A minibinder against the protein-export protein SecB

The binder covered a surface of SecB, a protein-export protein from Betaproteobacteria, where an exposed β-strand lay beside a helical face. The strand offered backbone hydrogen bonds, hydrophobic side chains and an arginine, while the helices presented a largely nonpolar stretch with polar residues toward either end.

Target sequence: MTEQSSAPSAANTESQDPSFRIQRIYLKDLSLEQPNAPEIFLVVAEPQVQIEVDVGVKPISGELFEVTLSSTITARVEGKVLFLVEANQAGIFEFKNIPAEQIDPMLGITCPTILYPYLRSNMADVISRAGFQPIHLNEINFHGMYEHRLMQAQQAAGDSAGDSSDESKIILPN

The starting design was a minibinder of 81 residues: GPSVTAEEDDDDVEFRFRDSSGSFEFIWDFPKKDLAKFDEDDFEAVLLPLEEFLGLDDEELEELFEEFEDIISDVFRRRRR

Predicted starting complex, target first:
């Protein structure tokens, strides 16, 4: 005697299907410095802009990760800092029933790609409030950054003495 | 086929993307105020890695993105009330 089929409610809350969820996006840290004001404003020259970007990952619990996209924008005139802006843009991402080998590239590529528009907006806002022309951030190749970090970690993780280049530099003439 | 749906309240919209089988979900809790931070290329850049992850072909990803753009227009810009 088999049980008669009842209304199938087995899928209500106990799905085994893989899912990825963006739970929260937040600005962790934002700073602006103009260390050579006011004297630097006597220098009449085009600013040279340097942009550094880095991705960080922190497990929170179980299937939750914080991904941080950190950036420093430094503008210089004649070698002296005109302004320096630092930001840490973060998000909390949930991975359910996703194999670990797929989670790692999502953390290193997909999650930073999601965070980048927020970082770009926050940087543009603070630079404008500081009284400077907007700086347009170019696209960032997060896939390339991820692969570079994997290569560096395999070769030199035990021998690294410090300043390994895992940054991208973007020079914006305007 | 793949699909996207949205569920909204006053301040937020939850996008749900599903693959062709309906087994995978990508869930994006999106504050409505954040729309101004994204252009079309930014949304596309987020969805593109999902093609490899979900095993979607190019046509499936394009269909999904077109459906998503229609929802965005309805929720945020064309159909705002």
């Amino acid at each position: 005697m088999t049980e008669q089929s009842s209304a199938p409610s087995a899928a209500n809350t106990e799905s085994q299907d893989p899912s990825f969820r963006i739970q929260r996006i937040y600005l962790k840290d934002l700073s602006l410095e103009q260390p050579n004001a006011p004297e630097i404003f006597l220098v009449v020259a085009e600013p040279q802009v340097q942009i550094e970007v880095d991705v960080g990952v922190k497990p929170i619990s179980g299937e939750l990760f914080e991904v941080t996209l950190s950036s420093t924008i430094t503008a210089r005139v004649e070698g002296k800092v005109l302004f320096l802006v630092e930001a840490n843009q973060a998000g909390i991402f949930e991975f359910k029933n996703i194999p670990a080998e797929q989670i790692d590239p999502m953390l290193g590529i997909t999650c930073p790609t999601i965070l980048y528009p927020y970082l770009r907006s926050n940087m543009a806002d603070v630079i404008s409030r500081a009284g400077f022309q907007p700086i347009h951030l170019n696209e960032i190749n997060f896939h390339g950054m991820y692969e570079h970090r994997l290569m560096q970690a395999q070769q030199a993780a035990g021998d690294s003495a410090g300043d390994s280049s895992d940054e991208s530099k973007i020079i914006l003439p305007n | 086929g793949p699909s996207v749906t949205a569920e909204e309240d006053d301040d937020d919209v939850e996008f749900r993307f599903r693959d062709s089988s309906g087994s995978f979900e990508f869930i994006w809790d999106f504050p409505k105020k954040d729309l101004a931070k994204f252009d079309e290329d930014d949304f596309e850049a987020v969805l593109l890695p999902l093609e490899e992850f979900l095993g979607l072909d190019d046509e499936e990803l394009e269909e999904l993105f077109e459906e998503f753009e229609d929802i965005i227009s309805d929720v945020f810009r064309r159909r705002r009330r």

In the starting model, the binder's third strand paired with the target strand at Phe20 and Ile22, and binder Glu14 and Asp29 formed salt bridges with target Arg21. The binder's first two helices and their connecting loop lay across the target's helical face, from Gln102 to Ser121.

Nothing here was measured: the structures were computed, and every effect on binding came from a prediction model's assessment of the interface. Each round was made from, and compared with, the best design so far, called the working design.

Round 1. The mutations E25G and F38Y together were predicted to improve binding. In the binder's loop, Tyr38 kept the phenylalanine's packing against target Pro117 and Tyr118, and its hydroxyl allowed a new hydrogen bond to the backbone of target Ile114. In the third strand, Glu25 had made backbone hydrogen bonds with target Pro18 and Phe20, whereas Gly25 only grazed Pro18 and Ser19. The tyrosine's added bond was a plausible source of the gain, but the pairing left the credit unassigned. Both mutations entered the working design.

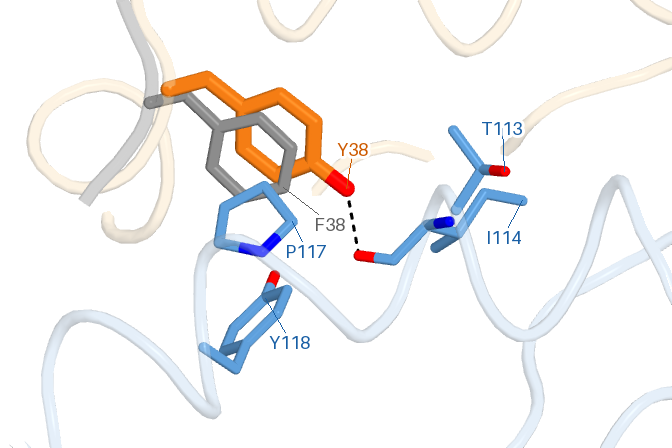
F38Y near target Thr113, Ile114, Pro117 and Tyr118, with the old side chain in gray, the new one in orange and the target's residues in blue. Throughout, dashed lines are the polar contacts of just the one model drawn; the description keeps to bonds found in a majority of the models.

Round 2. V46I, in the binder's second helix, had a strongly negative predicted effect. Isoleucine met target Thr113 and Ile114 just as valine had, but the binder shifted. Its Lys37 lost a backbone hydrogen bond to target Arg120, its Asp42 stopped packing against target Pro117, and its Asp41 approached the like charge of target Glu139. The site may have had little room for an extra methylene group, and valine was retained.

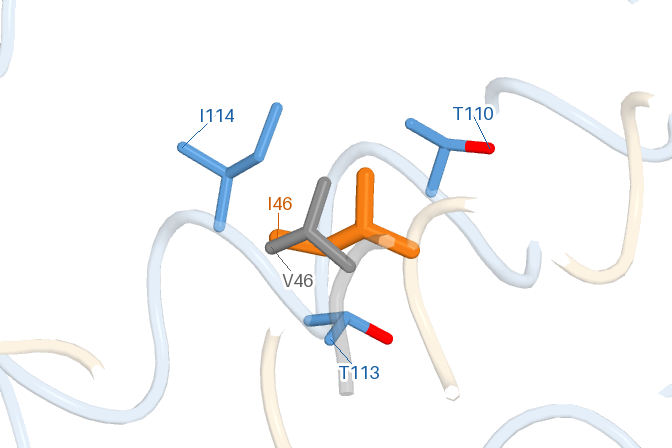
V46I with target Thr110, Thr113 and Ile114.

Round 3. Combining E14D with D29G was predicted to impair binding severely. Binder Glu14 and Asp29, on neighboring strands, had both paired with target Arg21. Neither the shorter Asp14 nor Gly29 held a steady contact with the target, and the pose moved. Loss of the charge pairing was a likely cause, though the share of each mutation was unresolved. The pair was discarded.

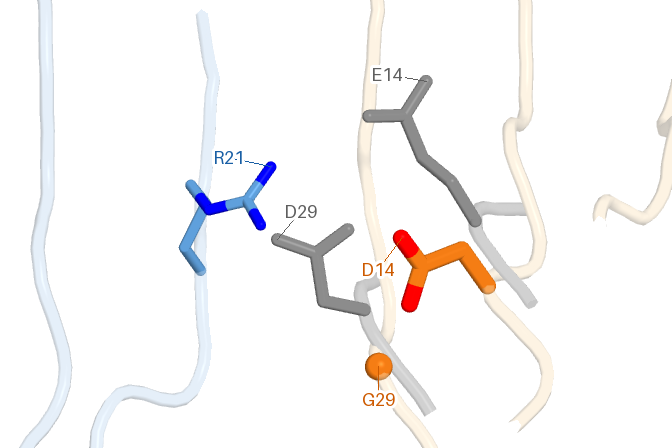
D29G and E14D with target Arg21.

Round 4. For D29G alone, the predicted effect was strongly negative. Gly29 made a backbone hydrogen bond with target Phe20 but had no carboxylate to offer Arg21, and binder Pro49 lost its contact with target Ile109. The new bond apparently could not replace the salt bridge, and glycine's flexibility may also have loosened the strand. Asp29 stayed.

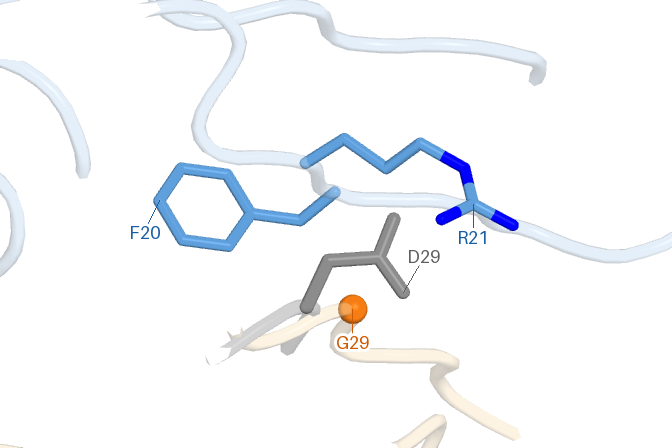
D29G with target Phe20 and Arg21.

Round 5. F24Q was predicted to impair binding greatly. Binder Phe24, in the loop leading into the third strand, had rested against target Pro18, which the glutamine scarcely reached. Packing was also lost between binder Ile27 and target Arg21, and between binder Phe53 and target Met106. Aromatic rings stack well on proline, and the polar amide probably removed an anchor at this end of the paired strands. The mutation was dropped.

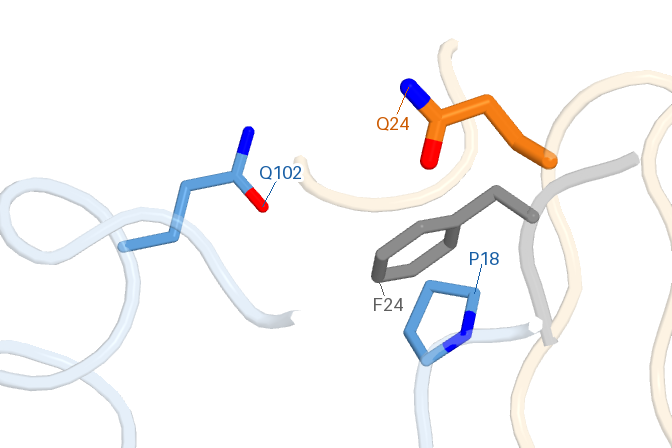
F24Q with target Pro18 and Gln102.

Round 6. With P49A, in the binder's second helix, the predicted effect was positive. Proline had touched target Ile109; alanine instead lay against Thr110 and formed a backbone hydrogen bond with it. The neighboring binder residue, Leu50, gained contact with target Phe20. Proline lacks an amide hydrogen and tends to distort a helix, so its removal may have let this segment settle more closely on the target. Ala49 joined the working design.

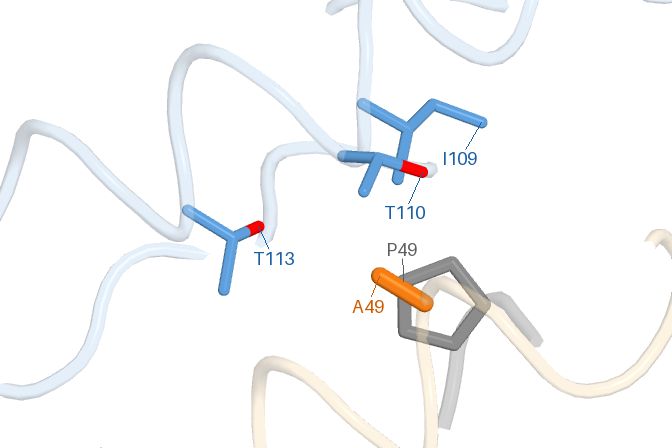
P49A with target Ile109, Thr110 and Thr113.

Round 7. W28M was predicted to impair binding. Methionine preserved the tryptophan's contact with target Ile22 from the binder's third strand, and binder Phe30 now reached Ile22 as well, but binder Leu50 lost target Phe20. The broad, rigid indole may have supported the surrounding hydrophobic packing better than a slender, flexible chain could. The working design kept Trp28.

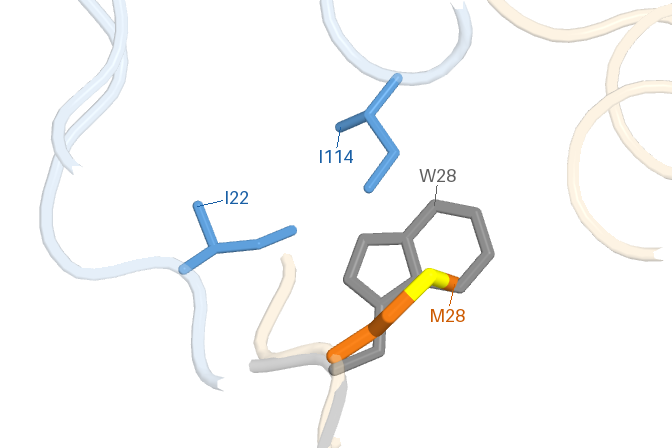
W28M with target Ile22 and Ile114.

Round 8. The predicted effect of K37V with E66R was strongly negative. Lys37, in the binder's first helix, had lain against target Tyr118 and Ser121 and made a backbone hydrogen bond to Arg120. Glu66, in the binder's third helix, had made no lasting contact with the target. The variant could not be placed on SecB with confidence, so there were no reliable new contacts to explain the result. Neither mutation was kept.

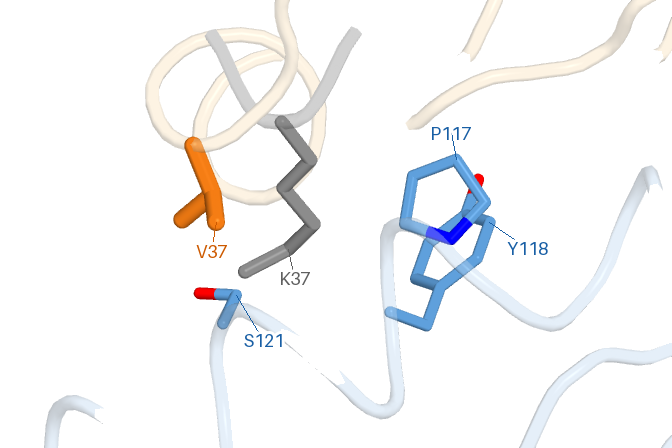
K37V with target Pro117, Tyr118 and Ser121, shown with the variant superimposed on the earlier design's pose.

Round 9. D29G and V46I, applied together, were predicted to impair binding. Binder Gly29 gave up the salt bridge to target Arg21 and found no stable substitute, while binder Ile46 still met target Thr113 and Ile114. Binder Phe24 and Leu50 lost their contacts with target Ser19 and Phe20, respectively. The direction agreed with rounds 2 and 4, but the penalty was milder than either mutation had incurred alone before Ala49 was present, a difference the contacts did not explain. The working design was unchanged.

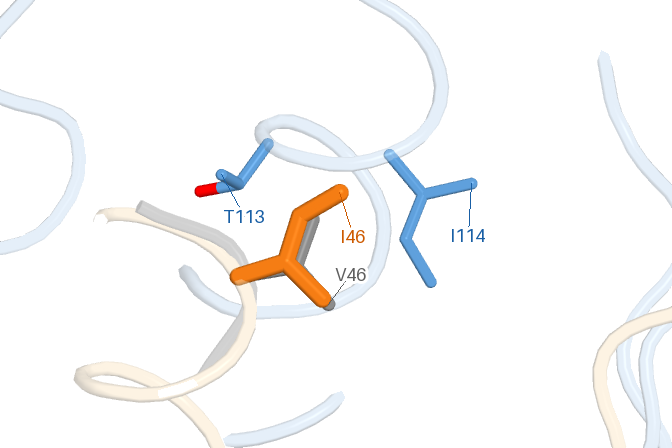
V46I with target Thr113 and Ile114.

Round 10. Y38N had a large negative predicted effect. The binder's tyrosine had packed against target Pro117 and Tyr118 while hydrogen bonding to the Ile114 backbone; asparagine maintained none of this. Binder Asp34 and Lys37 also lost their hold on target Tyr118. A short polar side chain seemed unable to replace a ring that both covered the surface and carried a hydrogen-bonding group to the target backbone. Tyr38 remained.

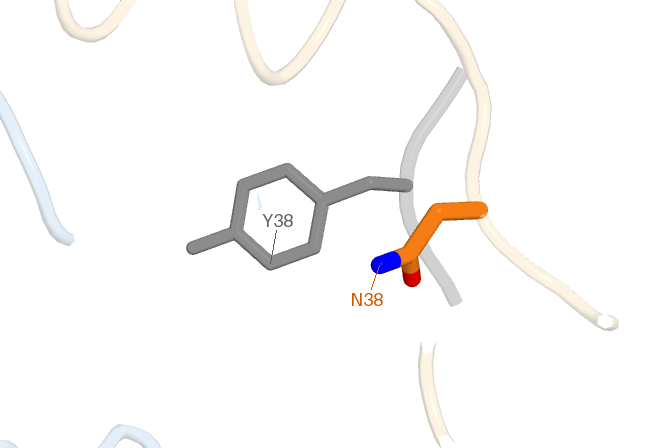
Y38N, with the old binder superimposed on the new pose and no target residue near enough to be drawn.

Round 11. Together, V46F and F53R in the binder's second helix were predicted to impair binding sharply. Phe46 kept target Ile114 but exchanged Thr113 for Thr110. Arg53 hydrogen bonded to target Gln102, yet lacked the phenylalanine's contact with Met106. The salt bridge from binder Glu14 to target Arg21 and the packing of binder Leu50 against target Phe20 also disappeared. Excess bulk at position 46, a charge beside nonpolar surface at position 53, or both could have been responsible. Both were set aside.

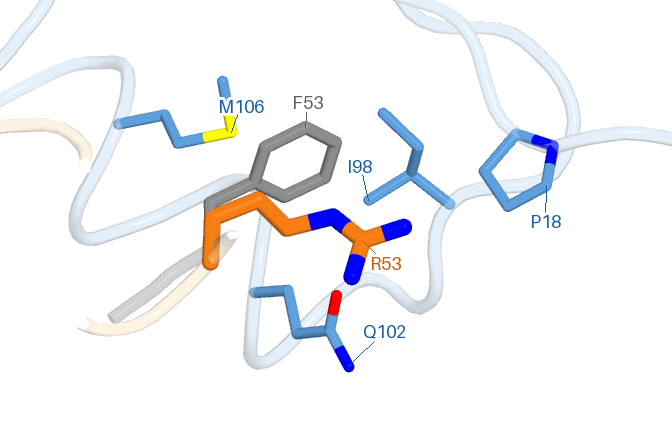
F53R with target Pro18, Ile98, Gln102 and Met106.

Round 12. F53M was predicted to improve binding. Like the phenylalanine, binder Met53 packed against target Gln102 and Met106, and it also reached Ile98. Binder Phe24 gained a contact with target Phe20. A flexible, nonpolar side chain probably followed the contour of this patch better than a rigid ring. Met53 was carried forward.

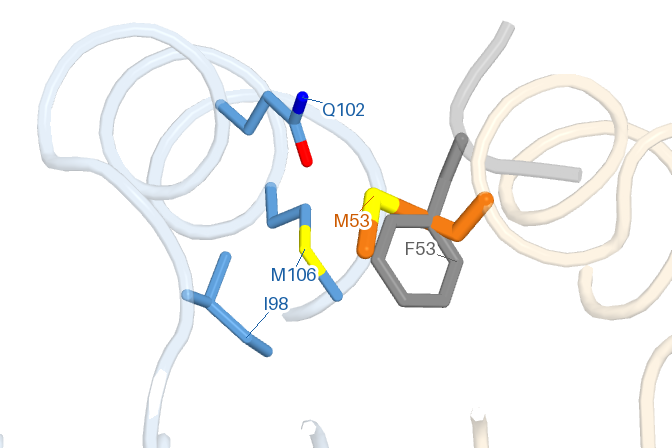
F53M with target Ile98, Gln102 and Met106.

Round 13. For W28M with K37V, the predicted effect was strongly negative. The pose shifted, and binder Met28 lay against target Phe20 rather than Ile22. Binder Val37 retained target Tyr118 and the backbone bond to Arg120, but traded Ser121 for Pro117. Binder Glu14 lost its salt bridge, and binder Phe24 lost target Ser19 and Phe20. The penalty exceeded that of W28M in round 7, hinting that valine added to it, although the working design had changed in between. Neither mutation was adopted.

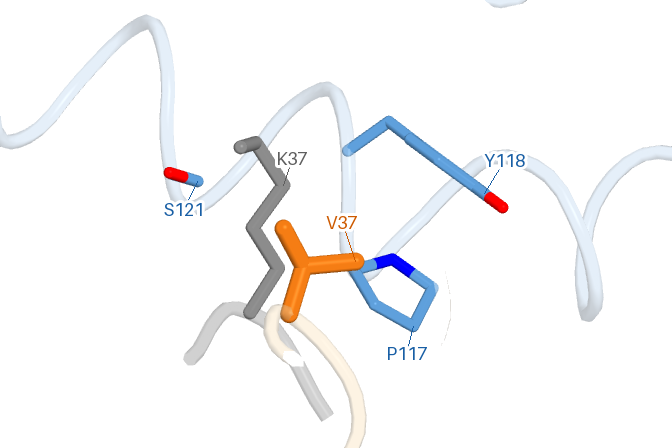
K37V with target Pro117, Tyr118 and Ser121.

Round 14. E14D and D29G, now tried with Ala49 and Met53 in place, were predicted to impair binding. In a shifted pose, binder Asp14 kept a salt bridge to target Arg21, and binder Asp12 added another. Gly29 exchanged its salt bridge for backbone bonds with target Phe20 and Ile22, while binder Gly25 lost its backbone bond to target Pro18. The substitute charge pairing may explain why the loss was smaller than in round 3, but the rearranged interface still fell short and the pair was rejected.

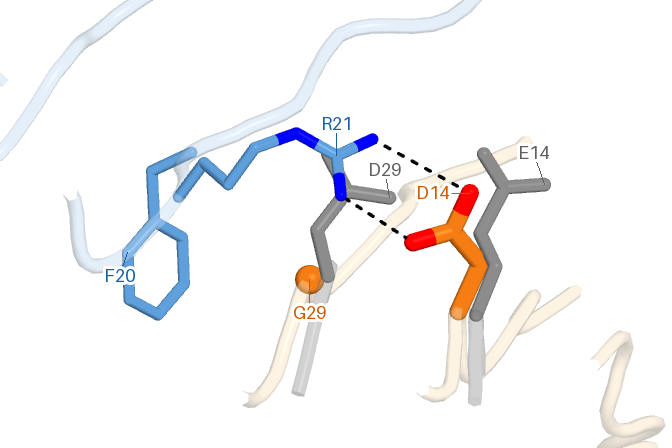
D29G and E14D with target Phe20 and Arg21, shown with the old binder superimposed on the new pose.

Round 15. D34A, in the binder's first helix, had a negative predicted effect. Alanine still touched target Tyr118 but could not form the aspartate's hydrogen bond to it. Binder Lys37 gained a hydrogen bond to target Ser121, while binder Met53 lost target Ile98. The result suggested that the tyrosine was better served by a polar partner than by packing alone, and Asp34 was retained.

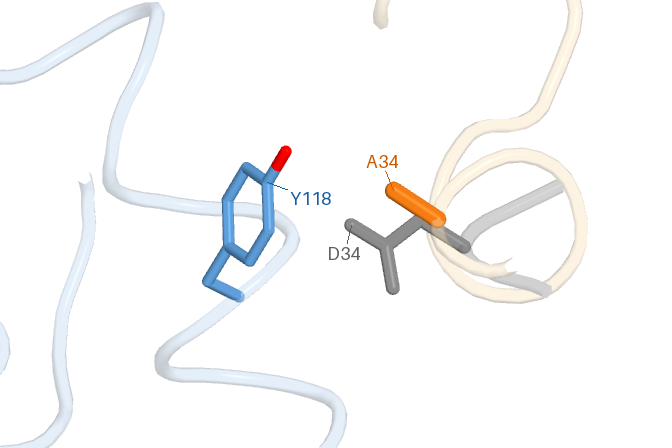
D34A with target Tyr118.

The best design overall came from round 12 and carried E25G, F38Y, P49A and F53M. It was predicted to bind far better than the starting design, and its interface was modelled with confidence. In that model, Gly25 made the same backbone hydrogen bonds with target Pro18 and Phe20 that Glu25 had made at the start.

Final sequence: GPSVTAEEDDDDVEFRFRDSSGSFGFIWDFPKKDLAKYDEDDFEAVLLALEEMLGLDDEELEELFEEFEDIISDVFRRRRR

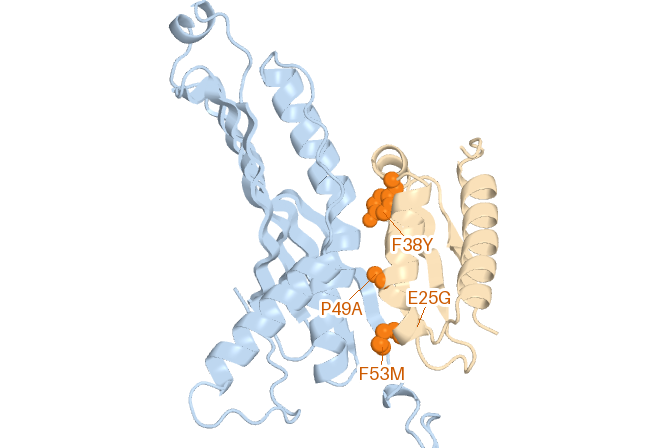
The whole final complex, with the target in pale blue, the binder in pale orange and the side chains that differ from the start as orange spheres.

Along the SecB strand, the predictions favored backbone pairing through binder positions 25 and 27, flanked by aromatic side chains: Phe24 against target Pro18 and Trp28 against target Ile22. Target Arg21 was best met by acidic partners, with direct support for binder Asp29 and less for Glu14, which was never changed alone.

On the helical face, they favored a tyrosine at binder position 38, covering target Pro117 and Tyr118 and bonding to the Ile114 backbone, together with a hydrogen-bonding aspartate at 34. The binder's second helix did best with a compact valine at 46 against target Thr113 and Ile114, alanine rather than proline at 49 against Thr110, and a flexible hydrophobic methionine at 53 against Ile98, Gln102 and Met106.

The predictions disfavored small polar replacements for the rings at binder positions 24 and 38, methionine at 28, glycine at 29, alanine at 34 and added bulk at 46. Valine at 37 and arginine at 53 appeared only alongside other mutations, so the case against them was less certain.